The target is Prophage P1 protein 11, a phage transcription regulator from Lactiplantibacillus plantarum, and the binder is a minibinder of 84 residues.

Target sequence: MKTDGEFVSEHLMELITQQNLTINRVATLAGLNQSTVNAMFEGRSKRPTITTIRKVCGTLGISVHDFFDFPPYNEVEK

Starting binder: DEEEEAIYLGYIDLIIDARSAIREAKEGKLSESEAEYKLNYIEKSLEEVDKASENYPSEDLDKRAEIVKSYLKRFKRLIEKMKR

Co-folded model of the target and the binder:
């Protein structure tokens, strides 16, 4: 079963790629340290940290509302 | 708005907490007491976020609150099965 950390990291990778950026470039611009980057994007974290999401969204120029507008965060559980 | 954003992310955090609790329960990794503790924690946290959200009425926040509640409903059902 995919963790919420995996759902979030995969979505971040998609958005980063769509803007023709790299993980390392976004991390640098967002002011993230290497341990945070490794935990989030290498799948070791079971959940995203709110602070990290805000920083990455700010770097990508999107709101957190736009970021979380994907399943499972945008639909009611059946 | 920085405060509204924090409230929004508070709901997201609760969705993740509830989903993690459901996952752990399904995997047999939670005792009944651990599950009851998590349920109570998430429910109390939801009350606090709902109270804060009263200053920022929005359909988007209402939707996130509904998503939290739907996962809590599922978690409660899993806990009831543990008591049998």
């Amino acid at each position: 079963m995919k963790t919420d950390g995996e759902f979030v990291s995969e979505h971040l990778m998609e958005l980063i790629t769509q803007q023709n950026l790299t993980i390392n470039r976004v991390a640098t611009l967002a002011g993230l340290n290497q341990s945070t980057v490794n935990a989030m994007f290498e799948g070791r974290s079971k959940r995203p940290t709110i602070t990290t999401i805000r920083k990455v969204c700010g770097t990508l120029g999107i709101s957190v509302h736009d970021f979380f507008d994907f399943p499972p965060y945008n639909e009611v559980e059946k | 708005d920085e405060e509204e954003e924090a409230i929004y992310l508070g709901y997201i955090d609760l969705i993740i907490d509830a989903r993690s609790a459901i996952r752990e329960a399904k995997e047999g990794k939670l005792s009944e007491s651990e599950a009851e503790y998590k349920l109570n924690y998430i429910e109390k946290s939801l009350e606090e976020v709902d109270k804060a959200s009263e200053n920022y009425p929005s359909e988007d926040l209402d939707k996130r609150a509904e998503i939290v509640k739907s996962y809590l409903k599922r978690f409660k059902r899993l806990i009831e099965k543990m008591k049998r």

Every structure and every verdict on binding here is computed: a model predicts the complex, and the effect of each change is judged from how that model rates the interface, not from an experiment.

The first candidate carries p.Arg64Tyr. Arg64 sits on the binder's third helix, where it only grazes the target's Phe68, Tyr73 and Asn74. With p.Arg64Tyr, the binder is expected to bind less tightly. Tyr64 reaches a few more target residues, His65 and Asp69 among them, but just as lightly. Meanwhile, the binder's Glu4 loses its hydrogen bond to His65, and Glu5 its packing on Arg54 and Val64. The new ring probably doesn't repay those losses on the first helix.

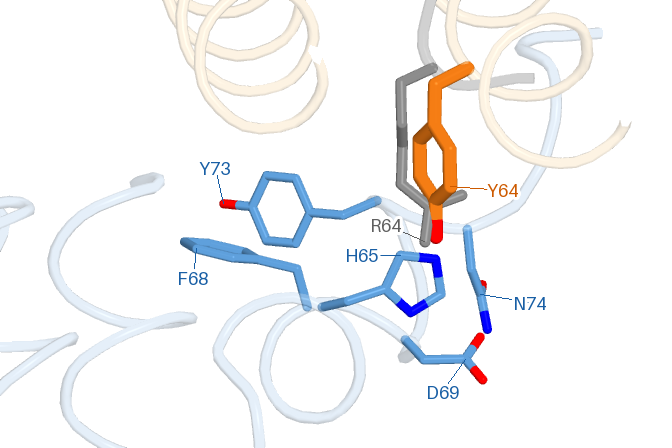
Close-up of p.Arg64Tyr, with the old side chain in gray, the new one in orange and the target's His65, Phe68, Asp69, Tyr73 and Asn74 in blue. Each close-up shows one of several predicted models, with close polar atoms joined by dashes; some don't hold up in repeat predictions, and the text doesn't count them.

Next, still on the starting design, comes p.Ile16Asn. Ile16 is on the binder's first helix and packs against the target's Asp4, Arg47, Pro48 and Tyr73. From what the model says, p.Ile16Asn likely diminishes binding, and by a wide margin. The model can't place this variant reliably, so there are no new contacts to read. A likely reason is polarity: asparagine is a poor substitute for a greasy side chain that lies against Pro48 and Tyr73.

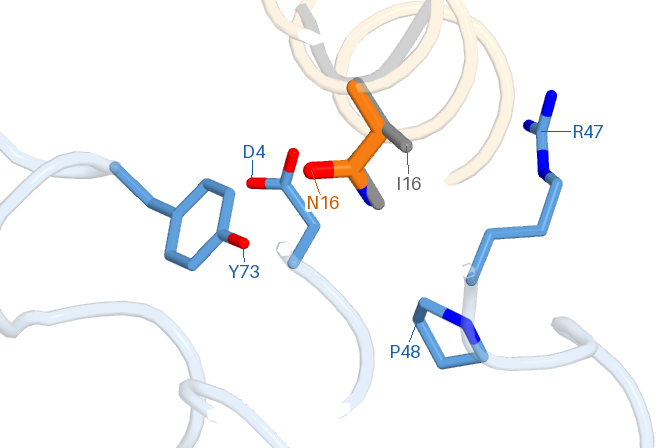
Close-up of p.Ile16Asn, laid onto the earlier design's pose, with the target's Asp4, Arg47, Pro48 and Tyr73.

The third candidate pairs two neighbors near the start of the first helix, p.Glu4Pro + p.Glu5Pro. In the running best, Glu4 hydrogen-bonds to the target's His65, while Glu5 forms a salt bridge with Arg54 and packs on Arg54 and Val64. The p.Glu4Pro + p.Glu5Pro variant showed reduced predicted binding to the target. Neither proline keeps a lasting contact. Proline has no charge to offer Arg54, which may be part of the cost, though the pair can't say which replacement matters more.

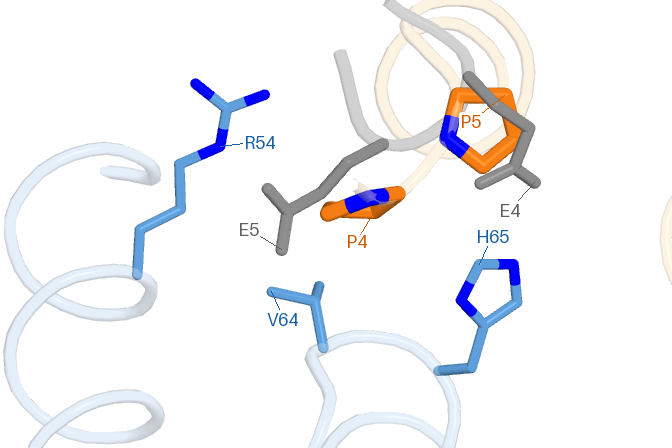
Close-up of p.Glu4Pro + p.Glu5Pro, with the target's Arg54, Val64 and His65.

Then p.Glu5Pro returns with a different partner, p.Arg19Phe. Arg19, further along the first helix, forms a salt bridge with the target's Asp4 and packs on Asp4 and Pro72. Looking at p.Glu5Pro + p.Arg19Phe, the predicted binding verdict is strongly unfavorable. The modelled pose is too uncertain to show what either new residue touches. On paper, both replacements remove a charge that was paired with an opposite one on the target, and that could explain the drop; how it divides between them is unknown.

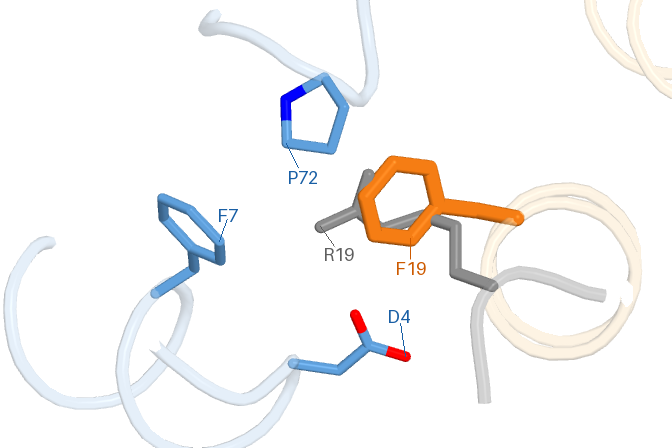
Close-up of p.Arg19Phe, with the target's Asp4, Phe7 and Pro72.

Another single replacement follows, p.Ile12Trp. Ile12 lies on the first helix and packs on the target's Phe68. Upon p.Ile12Trp, the complex with the target is predicted to form far less readily. Again the model settles on no trustworthy arrangement. Tryptophan is much bulkier than isoleucine, so the space beside Phe68 may simply be too small for it.

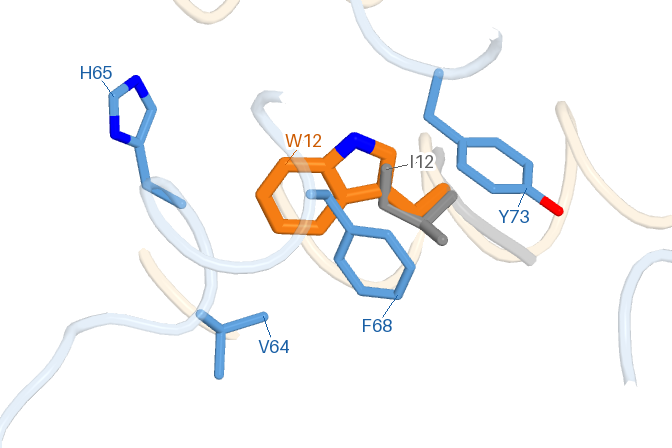
Close-up of p.Ile12Trp, with the target's Val64, His65, Phe68 and Tyr73.

On the third helix, p.Ser70Tyr replaces a small residue that packs on the target's Glu77 and hydrogen-bonds to its backbone. With p.Ser70Tyr, the binder is expected to bind about as tightly as before, so the running best stays put. Tyr70 packs on Val76 instead, and the binder's Tyr71 and Arg74 let go of Glu77. Contacts with Tyr73 and Ile50 appear elsewhere, so gains and losses may roughly cancel.

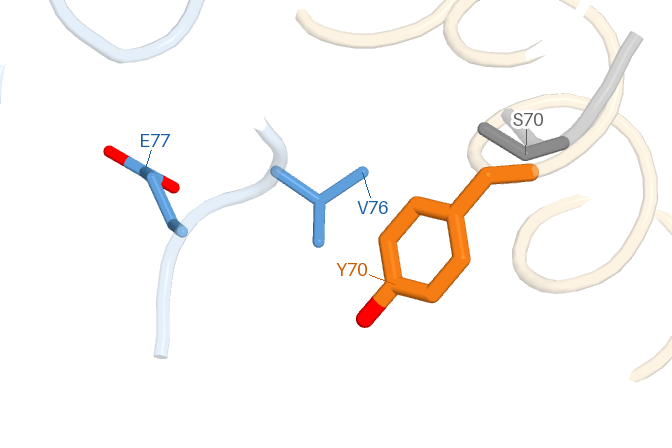
Close-up of p.Ser70Tyr, with the target's Val76 and Glu77.

The next candidate, p.Arg23Phe, changes a first-helix arginine that packs on the target's Met1 and Thr3. From what the model says, p.Arg23Phe likely has no real effect on binding. Phe23 still packs on Met1 but leaves Thr3. Arg23 has no opposite charge to pair with here, which may be why an uncharged side chain does about as well.

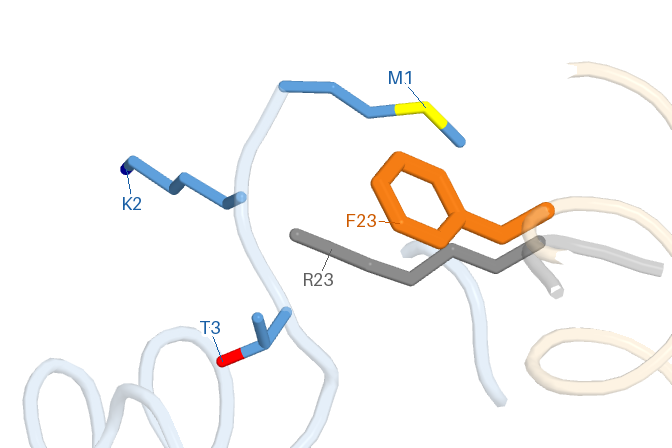
Close-up of p.Arg23Phe, with the target's Met1, Lys2 and Thr3.

Now p.Ala6Gly + p.Tyr8Ile, both on the first helix. Ala6 merely brushes the target's Arg54; Tyr8 packs on Val64, His65 and Phe68. The p.Ala6Gly + p.Tyr8Ile variant showed essentially unchanged predicted binding to the target. Ile8 holds on to Val64 and His65 but drops Phe68, and Gly6 touches as little as Ala6 did. A new salt bridge between the binder's Arg19 and the target's Glu77 may help offset the lost aromatic contact.

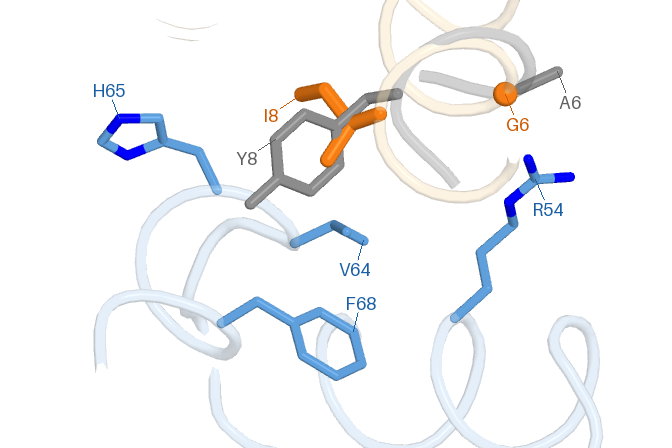
Close-up of p.Ala6Gly + p.Tyr8Ile, with the target's Arg54, Val64, His65 and Phe68.

The same position is tried again on its own, as p.Tyr8Phe. This replacement removes only the hydroxyl from a ring that packs on Val64, His65 and Phe68. Looking at p.Tyr8Phe, the predicted binding verdict is favorable, and it becomes the running best. Phe8 keeps all three contacts. Tyrosine's hydroxyl had no hydrogen bond to the target, so a purely nonpolar ring probably suits this greasy patch better.

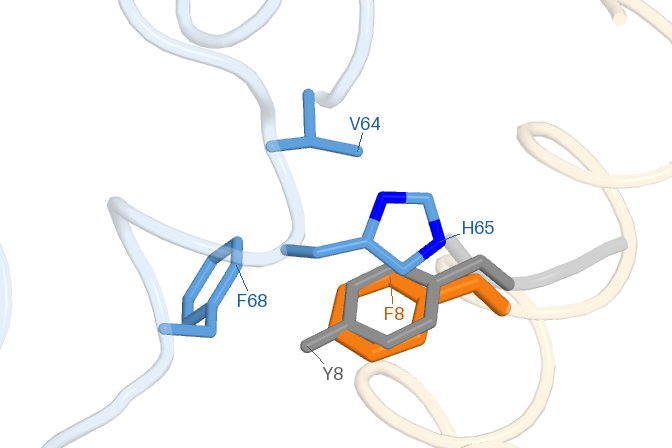
Close-up of p.Tyr8Phe, with the target's Val64, His65 and Phe68.

Built on Phe8, the next candidate is p.Glu4Ser + p.Ile16Phe. Glu4 hydrogen-bonds to the target's His65, and Ile16 now packs on Asp4, Arg47 and Tyr73. Upon p.Glu4Ser + p.Ile16Phe, the complex with the target is predicted to form far more readily, and both replacements are carried forward. Ser4 has no lasting contact, whereas Phe16 touches Pro48, Ile53 and Phe68 as well as the original three. The larger aromatic side chain probably fills this site better, although no variant separates it from p.Glu4Ser.

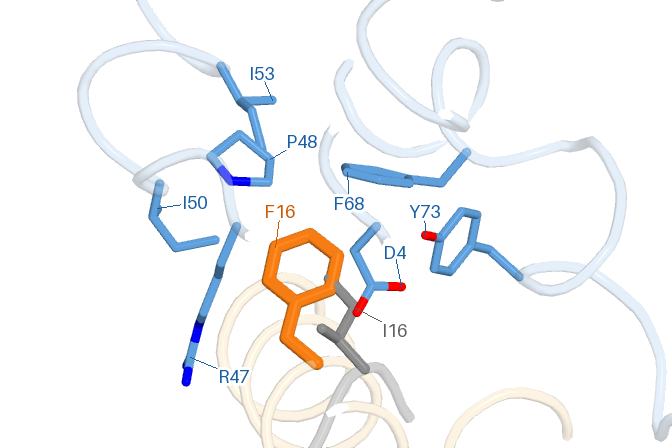
Close-up of p.Ile16Phe, with the target's Asp4, Arg47, Pro48, Ile50, Ile53, Phe68 and Tyr73.

With those in place, p.Leu9Tyr + p.Ile12Met changes two first-helix residues. Leu9 packs on the target's Ile50, Arg54 and Val64; Ile12 packs on Phe68. With p.Leu9Tyr + p.Ile12Met, the binder is expected to bind much less tightly. Yet Tyr9 touches the same three residues, and Met12 even adds Tyr73. Nearby, the binder's Asp13 loses its backbone hydrogen bond to Arg47 and its packing on Ile50. That seems too little to account for so large a fall, so the contacts leave it mostly unexplained.

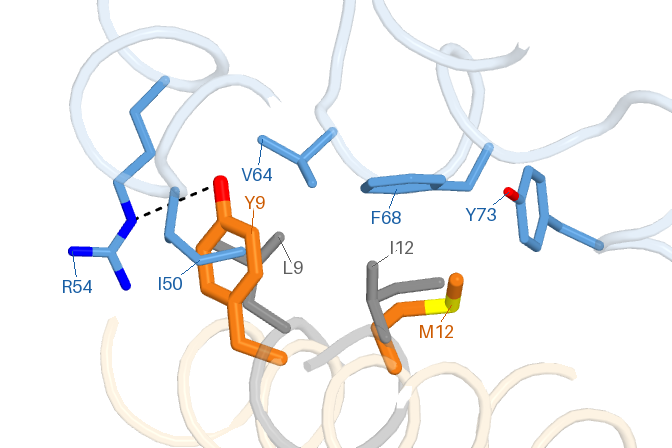
Close-up of p.Leu9Tyr + p.Ile12Met, with the target's Ile50, Arg54, Val64, Phe68 and Tyr73.

Methionine at 12 comes back in p.Ile12Met + p.Asp17Gln. Asp17, also on the first helix, forms a salt bridge with the target's Arg47. From what the model says, p.Ile12Met + p.Asp17Gln likely diminishes binding. Met12 again packs on Phe68 and Tyr73, but Gln17 makes no steady contact. Glutamine has no charge with which to hold Arg47, a plausible cost, though p.Ile12Met may share the blame.

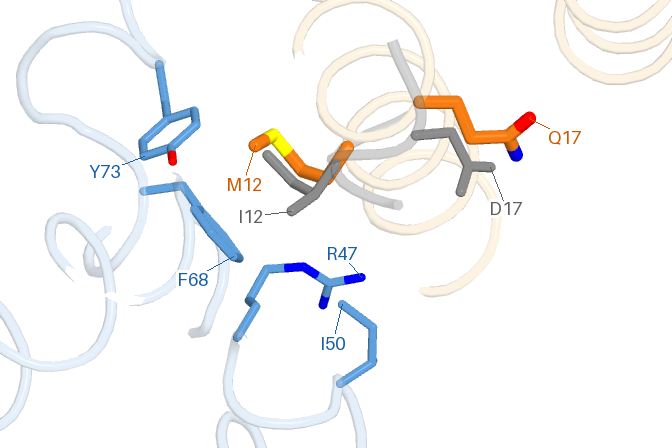
Close-up of p.Ile12Met + p.Asp17Gln, with the target's Arg47, Ile50, Phe68 and Tyr73.

The next pair is p.Arg19Gln + p.Glu66Gln. By now Arg19 is busy: it forms a salt bridge with the target's Asp4, hydrogen-bonds to the backbone of Lys2, and packs on Met1, Asp4, Phe7 and Pro72. Glu66, on the third helix, only skims Val76. The p.Arg19Gln + p.Glu66Gln variant showed much reduced predicted binding to the target. Gln19 keeps just a hydrogen bond to Asp4, while Gln66 skims Val76 as before. Losing the charge and reach of Arg19 is the likelier cause, though the two replacements were not tested apart.

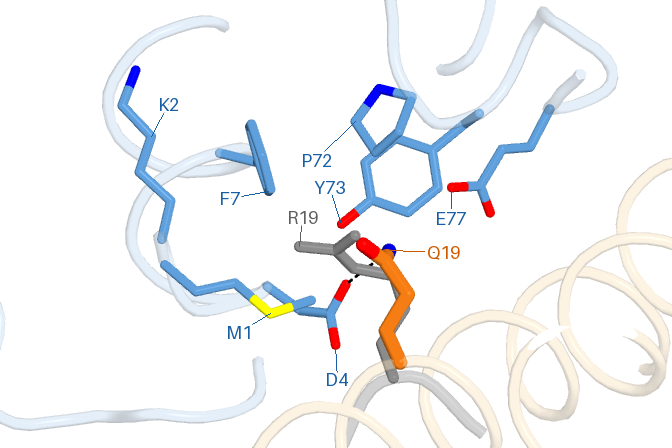
Close-up of p.Arg19Gln, with the target's Met1, Lys2, Asp4, Phe7, Pro72, Tyr73 and Glu77.

Then comes p.Asp13Phe. Asp13 forms a salt bridge with the target's Arg47, adds a hydrogen bond to it from its own backbone, and packs on Ile50. Looking at p.Asp13Phe, the predicted binding verdict is neutral. Phe13 packs on Arg47, Ile50 and Ile53, so added nonpolar contact may make up for the lost charge pairing.

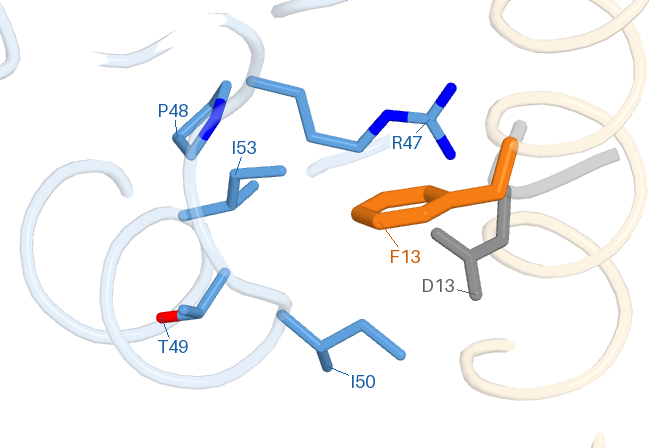
Close-up of p.Asp13Phe, with the target's Arg47, Pro48, Thr49, Ile50 and Ile53.

One replacement on each helix makes up p.Glu5Met + p.Ser70Lys. Glu5 forms a salt bridge with the target's Arg54 and packs on Val64; Ser70 packs on Val76. Upon p.Glu5Met + p.Ser70Lys, the complex with the target is predicted to form more readily, and both changes join the running best. Met5 gives up the salt bridge but stays on Val64, and Lys70 stays on Val76. Nonpolar methionine may suit Val64 better than a charged residue does, but the gain belongs to the pair.

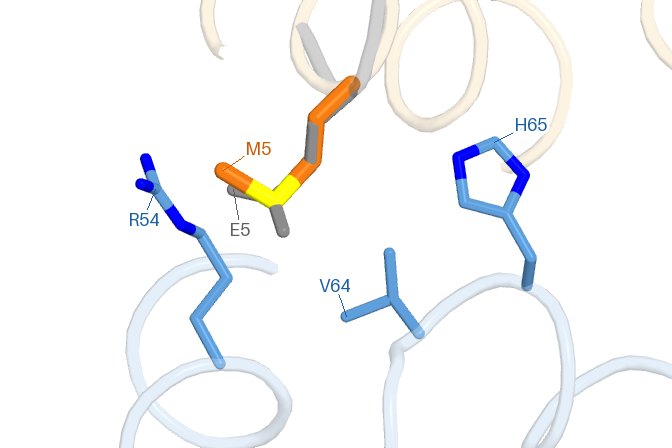
Close-up of p.Glu5Met, with the target's Arg54, Val64 and His65.

In p.Glu3Met + p.Lys63Arg, Glu3 has no steady contact with the target, and Lys63, on the third helix, packs on Asn74. With p.Glu3Met + p.Lys63Arg, the binder is expected to bind about as tightly as before. Met3 still finds no partner, and Arg63 lightly touches Asp69 and Asn74. Arginine keeps lysine's positive charge, which fits the small effect.

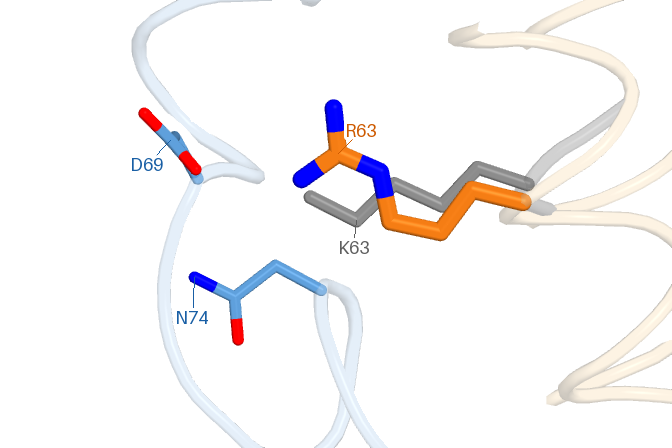
Close-up of p.Lys63Arg, with the target's Asp69 and Asn74.

The last candidate is p.Ser20Glu + p.Tyr71Phe. Ser20, on the first helix, just grazes the target's Asp4. Tyr71, on the third, packs on Val76 and Glu77 and hydrogen-bonds to both the backbone and the side chain of Glu77. From what the model says, p.Ser20Glu + p.Tyr71Phe likely diminishes binding. Glu20 gains a salt bridge with Arg47, but Phe71 is left with only a faint touch on Pro72. Without a hydroxyl, phenylalanine can't make Tyr71's hydrogen bonds, a probable part of the loss.

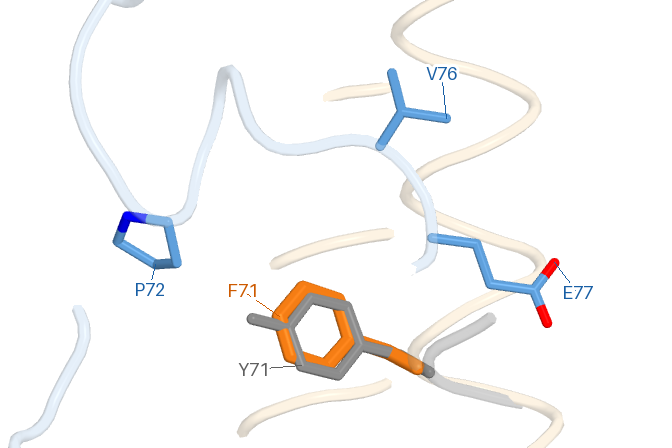
Close-up of p.Tyr71Phe, with the target's Pro72, Val76 and Glu77.

The best design overall is therefore the start plus p.Tyr8Phe, p.Glu4Ser + p.Ile16Phe and p.Glu5Met + p.Ser70Lys, and it is predicted to bind far better than the start.

Final binder: DEESMAIFLGYIDLIFDARSAIREAKEGKLSESEAEYKLNYIEKSLEEVDKASENYPSEDLDKRAEIVKKYLKRFKRLIEKMKR

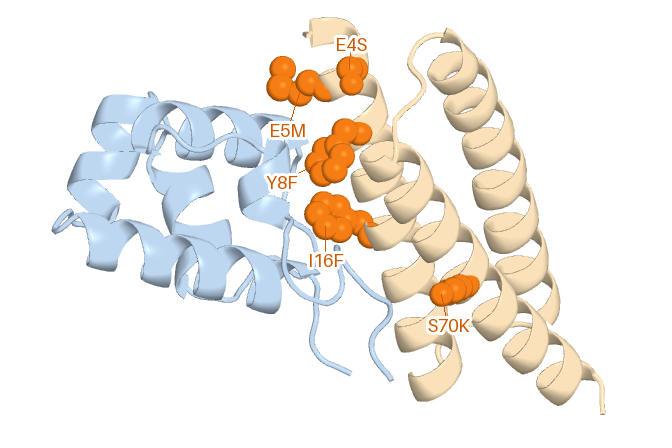
The whole final complex, with the target in pale blue, the binder in pale orange and the side chains that differ from the start as orange spheres.

What does this target want from a binder? The predictions favor a first helix with a nonpolar face. Position 8 does best with phenylalanine, against the target's Val64, His65 and Phe68. Position 16 wants a large nonpolar side chain, with phenylalanine the leading choice and asparagine one to avoid. Position 12 is best left as isoleucine beside Phe68: tryptophan fares far worse, and methionine appears only in losing pairs. Leucine at 9 is also worth keeping, on thinner evidence. At 5, methionine looks good and proline poor, though always in company.

Charge matters at the edges of that face. Arg19 should stay, since it answers the target's Asp4 and both pairs that replace it fall far behind. Asp17 probably earns its place opposite Arg47, whereas position 13 accepts either aspartate or phenylalanine.

The third helix plays a supporting part along the target's tail. Tyr71, with its hydroxyl, appears worth keeping for Glu77, and Arg64 is better than tyrosine. Positions 23, 63 and 70 are more forgiving. Above all, the predictions warn against putting polar or oversized side chains into the nonpolar center, and against giving up a well-paired charge without good nonpolar contact in return.